# Redesigning a nanobody against a DUF982 protein

The target was a DUF982 domain-containing protein from Alphaproteobacteria.

Target sequence: MKSKLWNSPIRIENPETGMVRTVKTVREAKTVLDRFWPDYHGSQHHLAEQVCDEALKGKSRPSEARRAFIAAAVEAHFHIH

Starting nanobody, numbered sequentially along the chain: QVQLVESGGGLVQAGGSLRLSCAASGFTSNVRAMRWYRQAPGKEREWVAAIKVKGGETYYADSVKGRFTISRDNAKNTVYLQMNSLKPEDTAVYYCNVATKIGKGSYSNYWGQGTQVTVSA

This is the structural model for those sequences.
């Protein structure tokens, strides 16, 4: 089982590329933040990277990483289901 | 002022190939990505592929990965979709789309009129 699985997956659409992804885990969220983010990296993006890294190391709860990821996606204008 | 004109659609047998083109005109230097979408009858429009203007990175839907290739001619402001190993389920109207940056994280979308692709069994 993938560690750090979220109860409720997030379906997001990148505003620059249009690419749609379903994000189910902290590791998947970290991948999106690192490799599939639009060309705008605001303060919520930086915080989400930090919180996701801490969650992957067991230093914070996966739910906190999920919340931080949503805040970053909202800041970057992803379409969220 | 802005125009997107798709071409290259048609009727092809399964296993065949088509190359779609989209000529973009009237756009400013704020174009960030060029994309292809498709819509089959009775279905929602589906994202197919994208290419970033800067760096040229390409992205594909899982259903077309390995069969379709998006590319761009910088000099002509034209985007292409090479479609190989076509299947009947690829039958759709294919739309060109351009994303222009209008602010931090904000984009405007421009759509072409579409070109029909029909893949017969």
């Amino acid at each position: 089982m993938k560690s750090k699985l979220w109860n409720s997956p997030i379906r997001i659409e990148n505003p620059e590329t249009g690419m749609v992804r379903t994000v189910k885990t902290v590791r998947e969220a970290k991948t999106v933040l690192d490799r599939f983010w639009p060309d705008y990296h605001g303060s919520q993006h930086h915080l989400a990277e930090q919180v996701c890294d801490e969650a992957l190391k067991g230093k914070s709860r996966p739910s906190e990483a999920r919340r931080a990821f949503i805040a970053a996606a909202v800041e970057a204008h992803f379409h969220i289901h | 002022q802005v125009q997107l004109v798709e071409s290259g659609g048609g009727l092809v047998q399964a296993g065949g190939s088509l190359r779609l083109s989209c000529a973009a005109s009237g756009f400013t230097s704020n174009v960030r990505a060029m994309r292809w979408y498709r819509q089959a009858p009775g279905k929602e429009r589906e994202w197919v592929a994208a290419i970033k203007v800067k760096g040229g990175e390409t992205y594909y839907a899982d259903s077309v990965k390995g069969r379709f290739t998006i590319s761009r001619d910088n000099a002509k402001n034209t985007v292409y979709l090479q479609m190989n190993s076509l299947k009947p389920e690829d039958t759709a109207v294919y739309y060109c789309n351009v994303a222009t940056k209008i602010g931090k994280g904000s984009y405007s979308n421009y759509w072409g009129q579409g070109t029909q692709v029909t893949v017969s069994a």

All structures and outcomes here came from computational prediction, not measurement, and real binding may differ.

Round 1. Y107R, in the nanobody's CDR3, was predicted to be harmful. The tyrosine had rested against target P15 and E16, whereas arginine only grazed P15. Although the nanobody gained contacts elsewhere, including a salt bridge from its K52 to target D39, it lost touch with target M19 and Y40. A flat ring probably suited the proline better than a flexible, charged chain. The starting design was kept.

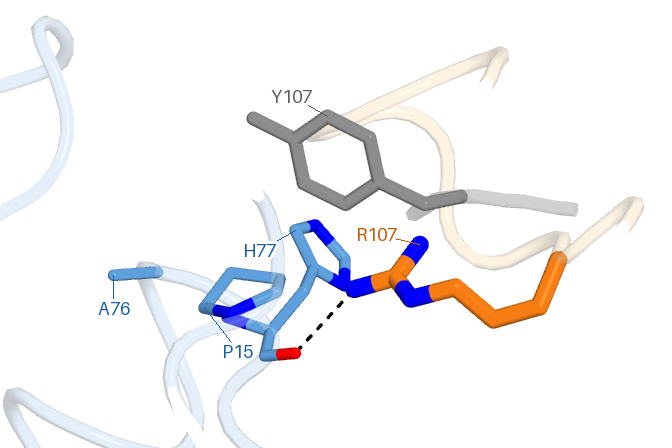
Y107R near target P15, A76 and H77, with the old side chain in gray, the new one in orange and target residues in blue. In every panel, a dashed line is a polar contact in that particular model; some don't hold up in repeat predictions, and the text doesn't count them.

Round 2. K52L/A99V/T100V was predicted to be helpful and became the best design so far. In CDR2, leucine gave up the lysine's salt bridge to target E16 but stayed against T17. In CDR3, V99 made only glancing contact and V100 had no steady partner. Target E16 now took a salt bridge from nanobody R32 and a hydrogen bond from nanobody Y107. The nanobody's G105 gained a backbone hydrogen bond to target H77, while its R35 lost one to target P15. The gain could not be assigned to any one replacement.

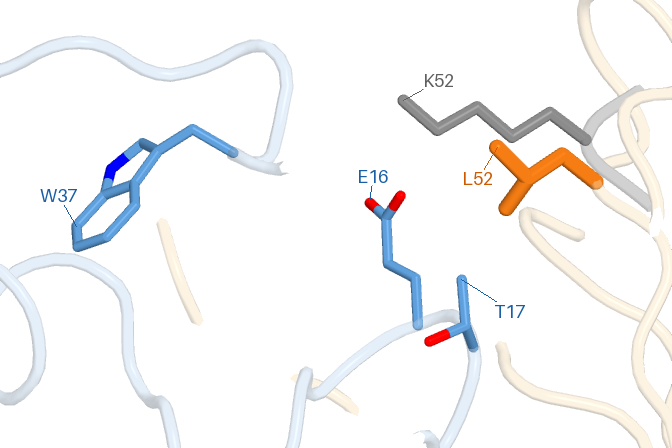
K52L with target E16, T17 and W37.

Round 3. A50M, in CDR2, was predicted to be very harmful and was dropped. The alanine had sat directly against target T17, and with methionine the nanobody had no reliable placement on the target. There was probably too little room for a long side chain.

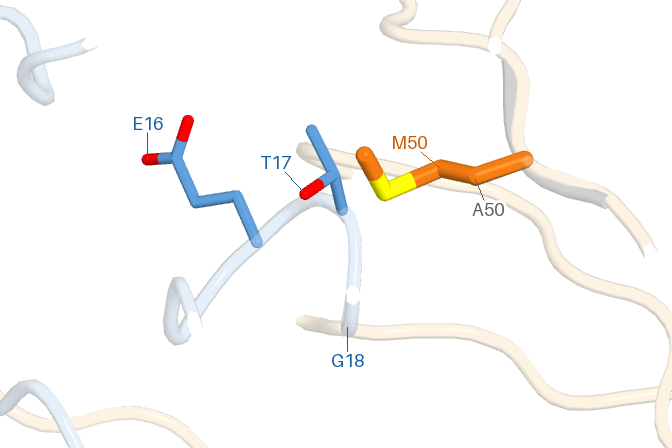
A50M beside target E16, T17 and G18.

Round 4. L52S was predicted to be harmful, so leucine stayed. Serine still touched target T17, but the nanobody shifted. Its R32 lost a salt bridge to target D39, and its A33 and R35 let go of target E16. New salt bridges to target E13 and R11 did not compensate. The larger, nonpolar leucine may have helped hold the nanobody in position.

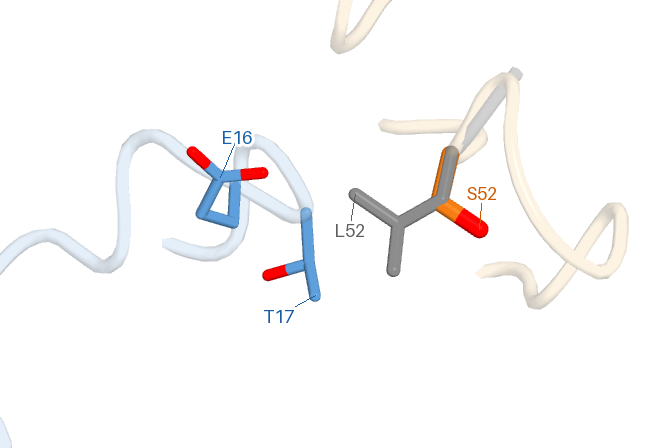
L52S next to target E16 and T17.

Round 5. The prediction for L52N was strongly harmful: no dependable complex emerged, and the variant was discarded. Asparagine is close to leucine in size, but it put a polar amide where hydrocarbon had met target T17. Together with the serine result, this suggested that nonpolar surface mattered here.

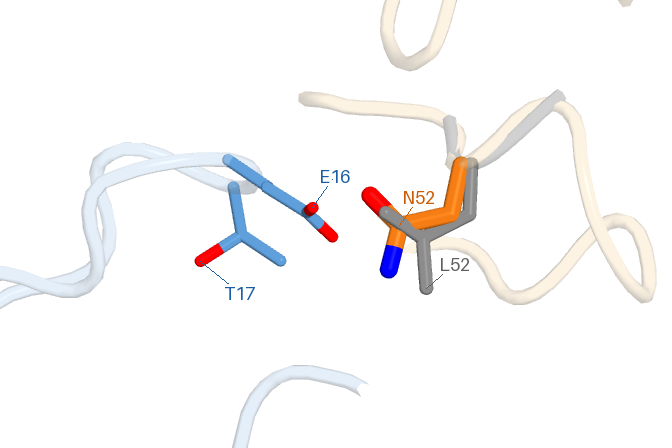
L52N with target E16 and T17.

Round 6. K101R, in CDR3, was predicted to be helpful and was carried forward. The lysine had made no lasting contact, but arginine formed salt bridges with target E16 and D39. The charge was unchanged, so the benefit plausibly came from arginine's longer reach and broad guanidinium group, which can engage more than one partner.

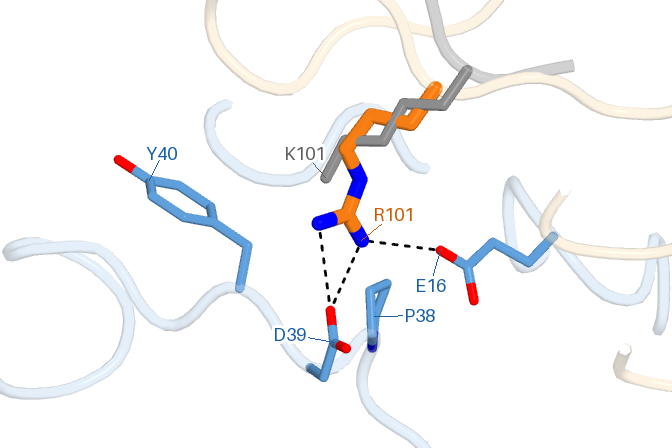
K101R among target E16, P38, D39 and Y40.

Round 7. G105H was predicted to be harmless, though no improvement. Histidine preserved the glycine's backbone hydrogen bond to target H77 and added side-chain contact with H77 and Y40. This part of CDR3 apparently had room for a ring but gained little from one, and glycine was retained.

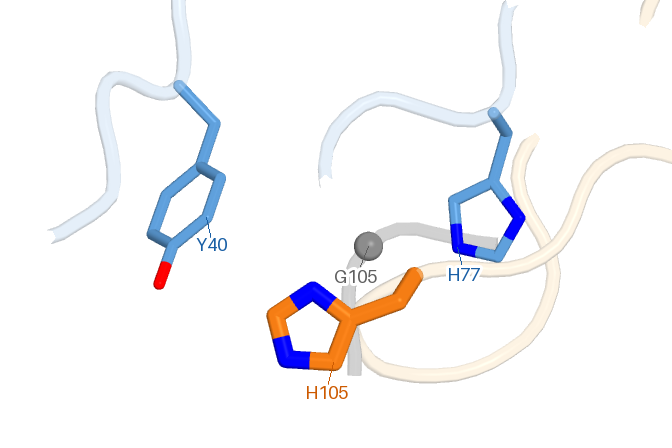
G105H near target Y40 and H77.

Round 8. Y59P, in CDR2, was predicted to be harmful and was set aside. Both residues touched target T17, so the contacts did not explain the decline. Proline restricts the backbone and lacks an amide hydrogen, which may have strained this stretch of the nanobody.

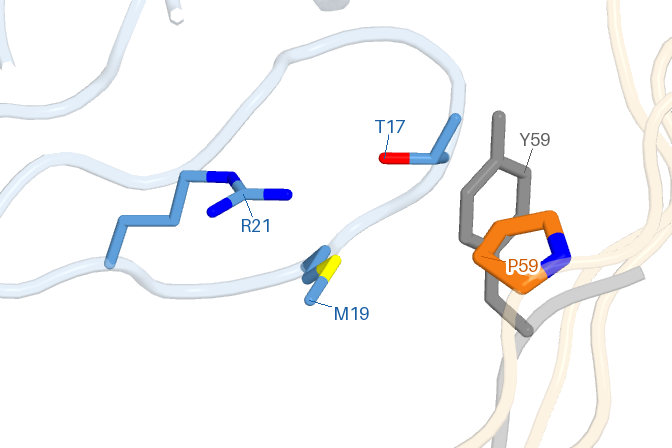
Y59P with target T17, M19 and R21.

Round 9. R32E/R35L/Y107N was predicted to be severely harmful, leaving no credible binding arrangement, and was not kept. In CDR1, R32 had formed salt bridges with target E16 and D39, which glutamate would be expected to repel. Leucine could not reproduce R35's hydrogen bond to the target's E16 backbone, and asparagine lacked the ring that Y107 had laid against target P15 and E16. Any of these could have contributed.

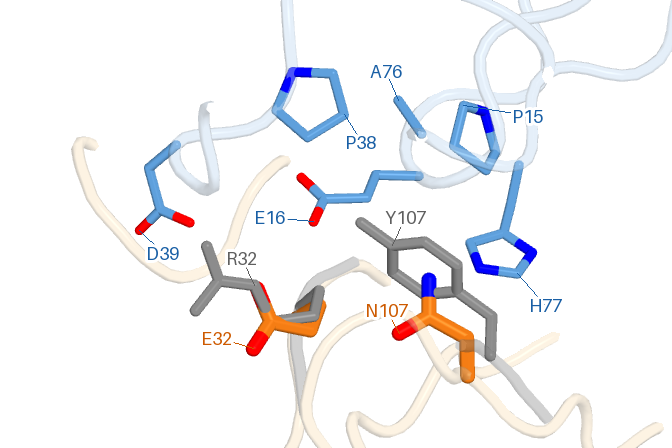
Y107N and R32E around target P15, E16, D39 and H77.

Round 10. A33S/Y59K/R101Y was also predicted to be very harmful. In CDR1, S33 traded the alanine's packing for a hydrogen bond to the target's E16 backbone. K59 lost the contact with target T17 and brought a positive charge close to target R21. Y101 gave up both of the arginine's salt bridges and only brushed target Y40. Repulsion and lost contacts may together have outweighed the new bond, and the best design so far stood.

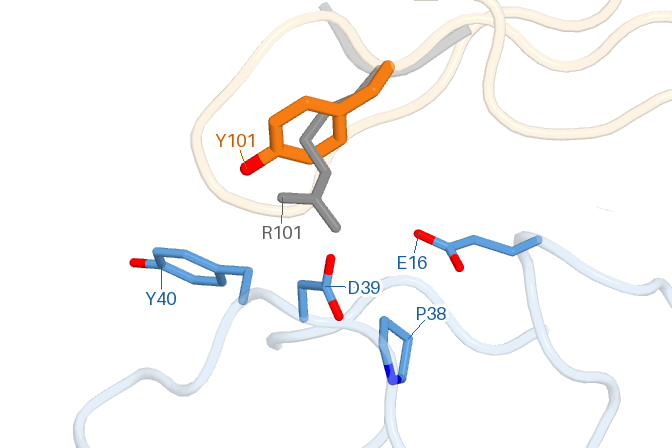
R101Y with target E16, P38, D39 and Y40.

Round 11. For R32Y/L52S/S106A, the predicted effect was very harmful. The nanobody found no convincing position, and the variant was dropped. Tyrosine removed the charge that R32 had offered to target E16 and D39, while S106 had scarcely touched target H77. L52S had already hurt on its own, but less, so at least one of the other replacements probably added to the damage.

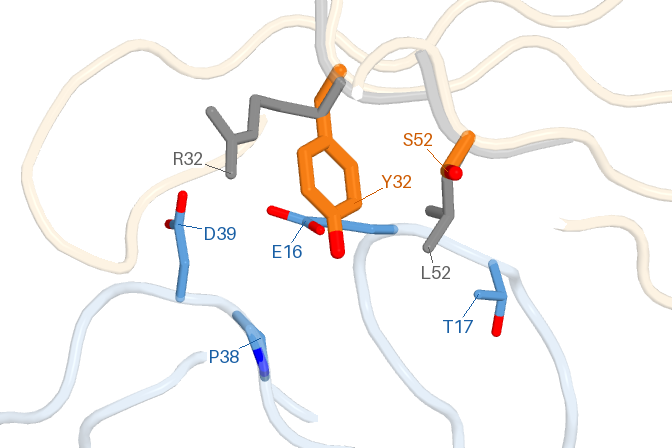
R32Y and L52S near target E16, T17, P38 and D39.

Round 12. R32K was predicted to be harmless, with about the same result as arginine, which stayed. Lysine still lay against target E16 but formed neither of the salt bridges to E16 and D39. Nanobody R101 lost its bridge to E16 as well. These particular pairings therefore seemed dispensable, at least while position 32 remained long and positively charged.

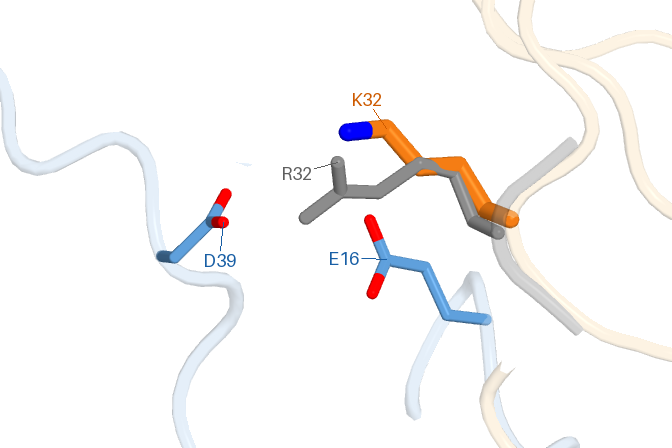
R32K beside target E16 and D39.

Round 13. K104P/S106G was predicted to be helpful and became the best design so far. Both CDR3 positions only skimmed target H77 before and after, and nanobody R101 lost its salt bridge to target E16, so the contacts offered no explanation. Proline limits backbone motion and glycine permits tight turns, and the pair may have favored a more suitable loop shape.

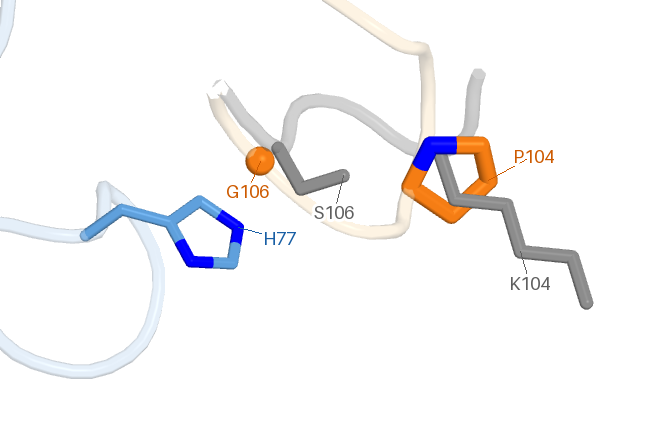
K104P and S106G near target H77.

Round 14. R32L/Y107F was predicted to be highly harmful and was rejected. Leucine still touched target E16, and phenylalanine still covered target P15, E16 and H77. However, E16 lost both the arginine's salt bridge and the tyrosine's hydrogen bond, along with its contact with nanobody A33. Surrounding a carboxylate with nonpolar groups was probably costly, although the two replacements were not tested separately.

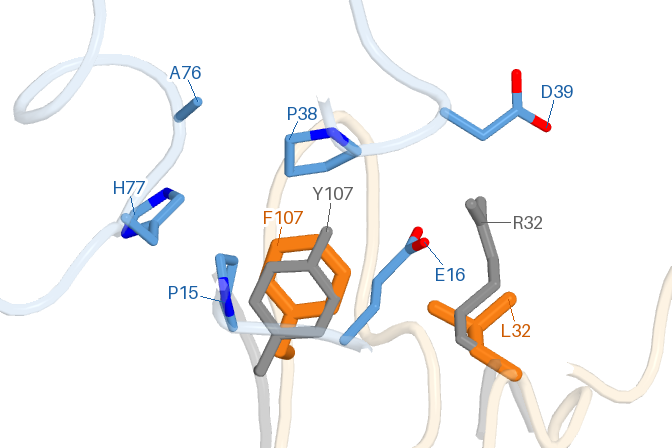
Y107F and R32L around target P15, E16, D39 and H77.

Round 15. R35Y/P104K/G105R was predicted to be very harmful, gave no trustworthy complex and was not adopted. The two CDR3 positions had made only faint contact with target H77, whereas R35 had hydrogen-bonded to the target's E16 backbone and lain against T17. A rigid tyrosine there was a likely culprit, but removing the proline and a glycine could also have reshaped CDR3.

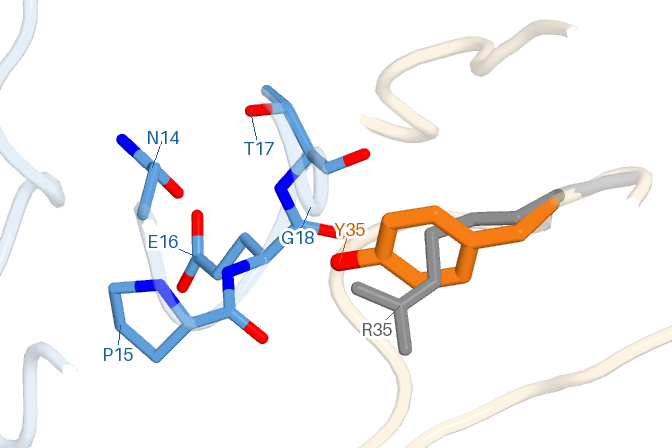
R35Y along target N14, P15, E16, T17 and G18.

Round 16. A strongly harmful effect was predicted for A50S/R101I/G106T. S50 stayed against target T17 and added a hydrogen bond to its backbone, I101 lost the contact that arginine by now made with target Y40, and T106 remained marginal. Despite some new contacts elsewhere, nanobody A33 and L52 came away from target E16 and T17, and nanobody K54 lost a salt bridge to target D39. The new hydrogen bonds apparently could not offset these losses, and the variant was dropped.

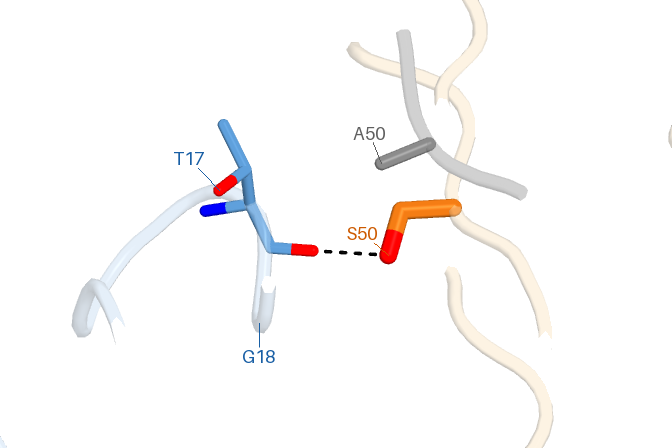
A50S beside target T17 and G18.

Round 17. Y59W/Y107M was predicted to be very harmful and was not carried forward. Tryptophan extended position 59's contact from target T17 to M19 and F36. Methionine stayed against target P15 and E16 but lost the tyrosine's contact with H77 and its hydrogen bond to E16. That loss was a plausible cause, in keeping with the other replacements at 107, though tryptophan could not be cleared.

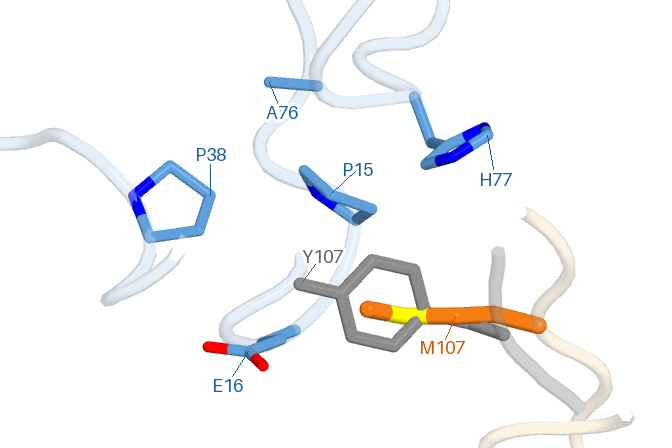
Y107M with target P15, E16, P38, A76 and H77.

Round 18. A33L/L52N was predicted to be severely harmful, with no well-defined complex, and was discarded. The small A33 had fitted against target E16, where leucine might have crowded it. But L52N alone had already unsettled the complex at target T17, so this round said little about leucine at 33.

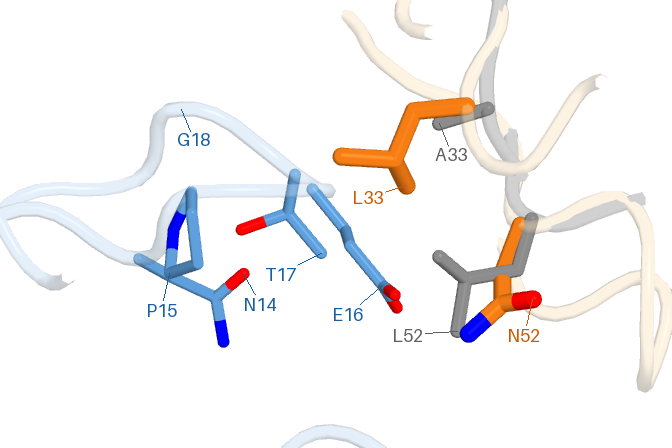
A33L and L52N along target N14 through G18.

Round 19. R35S was predicted to be very harmful, and arginine stayed. With this single replacement, the nanobody no longer had a reliable position on the target. Serine was presumably too short to reach the target's E16 backbone or cover T17, which pointed to R35 as an anchor.

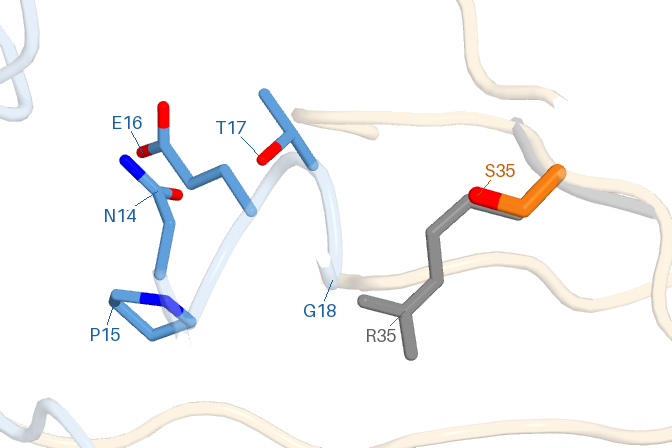
R35S along target N14 through G18.

The best design overall came from round 13 and carried K52L/A99V/T100V/K101R/K104P/S106G. It was predicted to be far better than the start, with a confidently modelled interface.

Final nanobody: QVQLVESGGGLVQAGGSLRLSCAASGFTSNVRAMRWYRQAPGKEREWVAAILVKGGETYYADSVKGRFTISRDNAKNTVYLQMNSLKPEDTAVYYCNVVVRIGPGGYSNYWGQGTQVTVSA

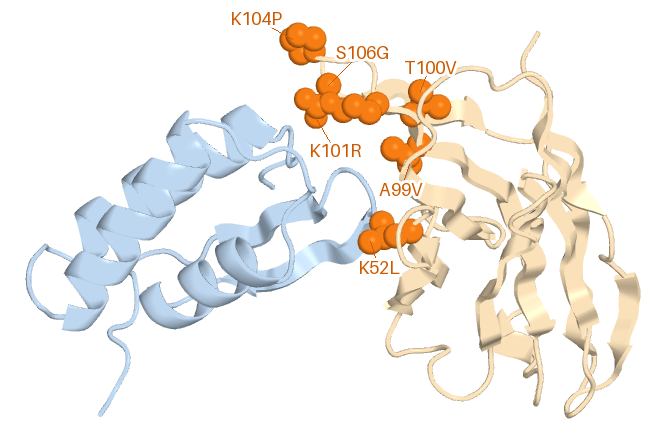
The whole final complex, with the target in pale blue, the nanobody in pale orange and side chains that differ from the start as orange spheres.

For this target, the predictions favor a close fit around its P15, E16 and T17 loop. On the nanobody, they favor arginine at 35 to bond to the E16 backbone, a small residue at 50, and leucine at 52 over serine or asparagine. Nanobody A33 rested against target E16 and Y59 against T17. Framework W47, never varied, bonded to the target's T17 backbone and covered G18 and M19.

The predictions also favor polar partners for the target's E16 side chain: arginine or lysine at nanobody position 32, and tyrosine at 107, whose ring met target P15 and H77. Arginine was preferred at 101, where it ended up against target Y40, while nanobody K54 paired with target D39. Proline at 104 with glycine at 106 helped despite little direct contact, and 105 tolerated histidine.

The changes to avoid, by these predictions, are bulk at 50, proline at 59, and loss of R35 or Y107. With less certainty, they also argue against wholly nonpolar surroundings for target E16 and a positive charge near target R21.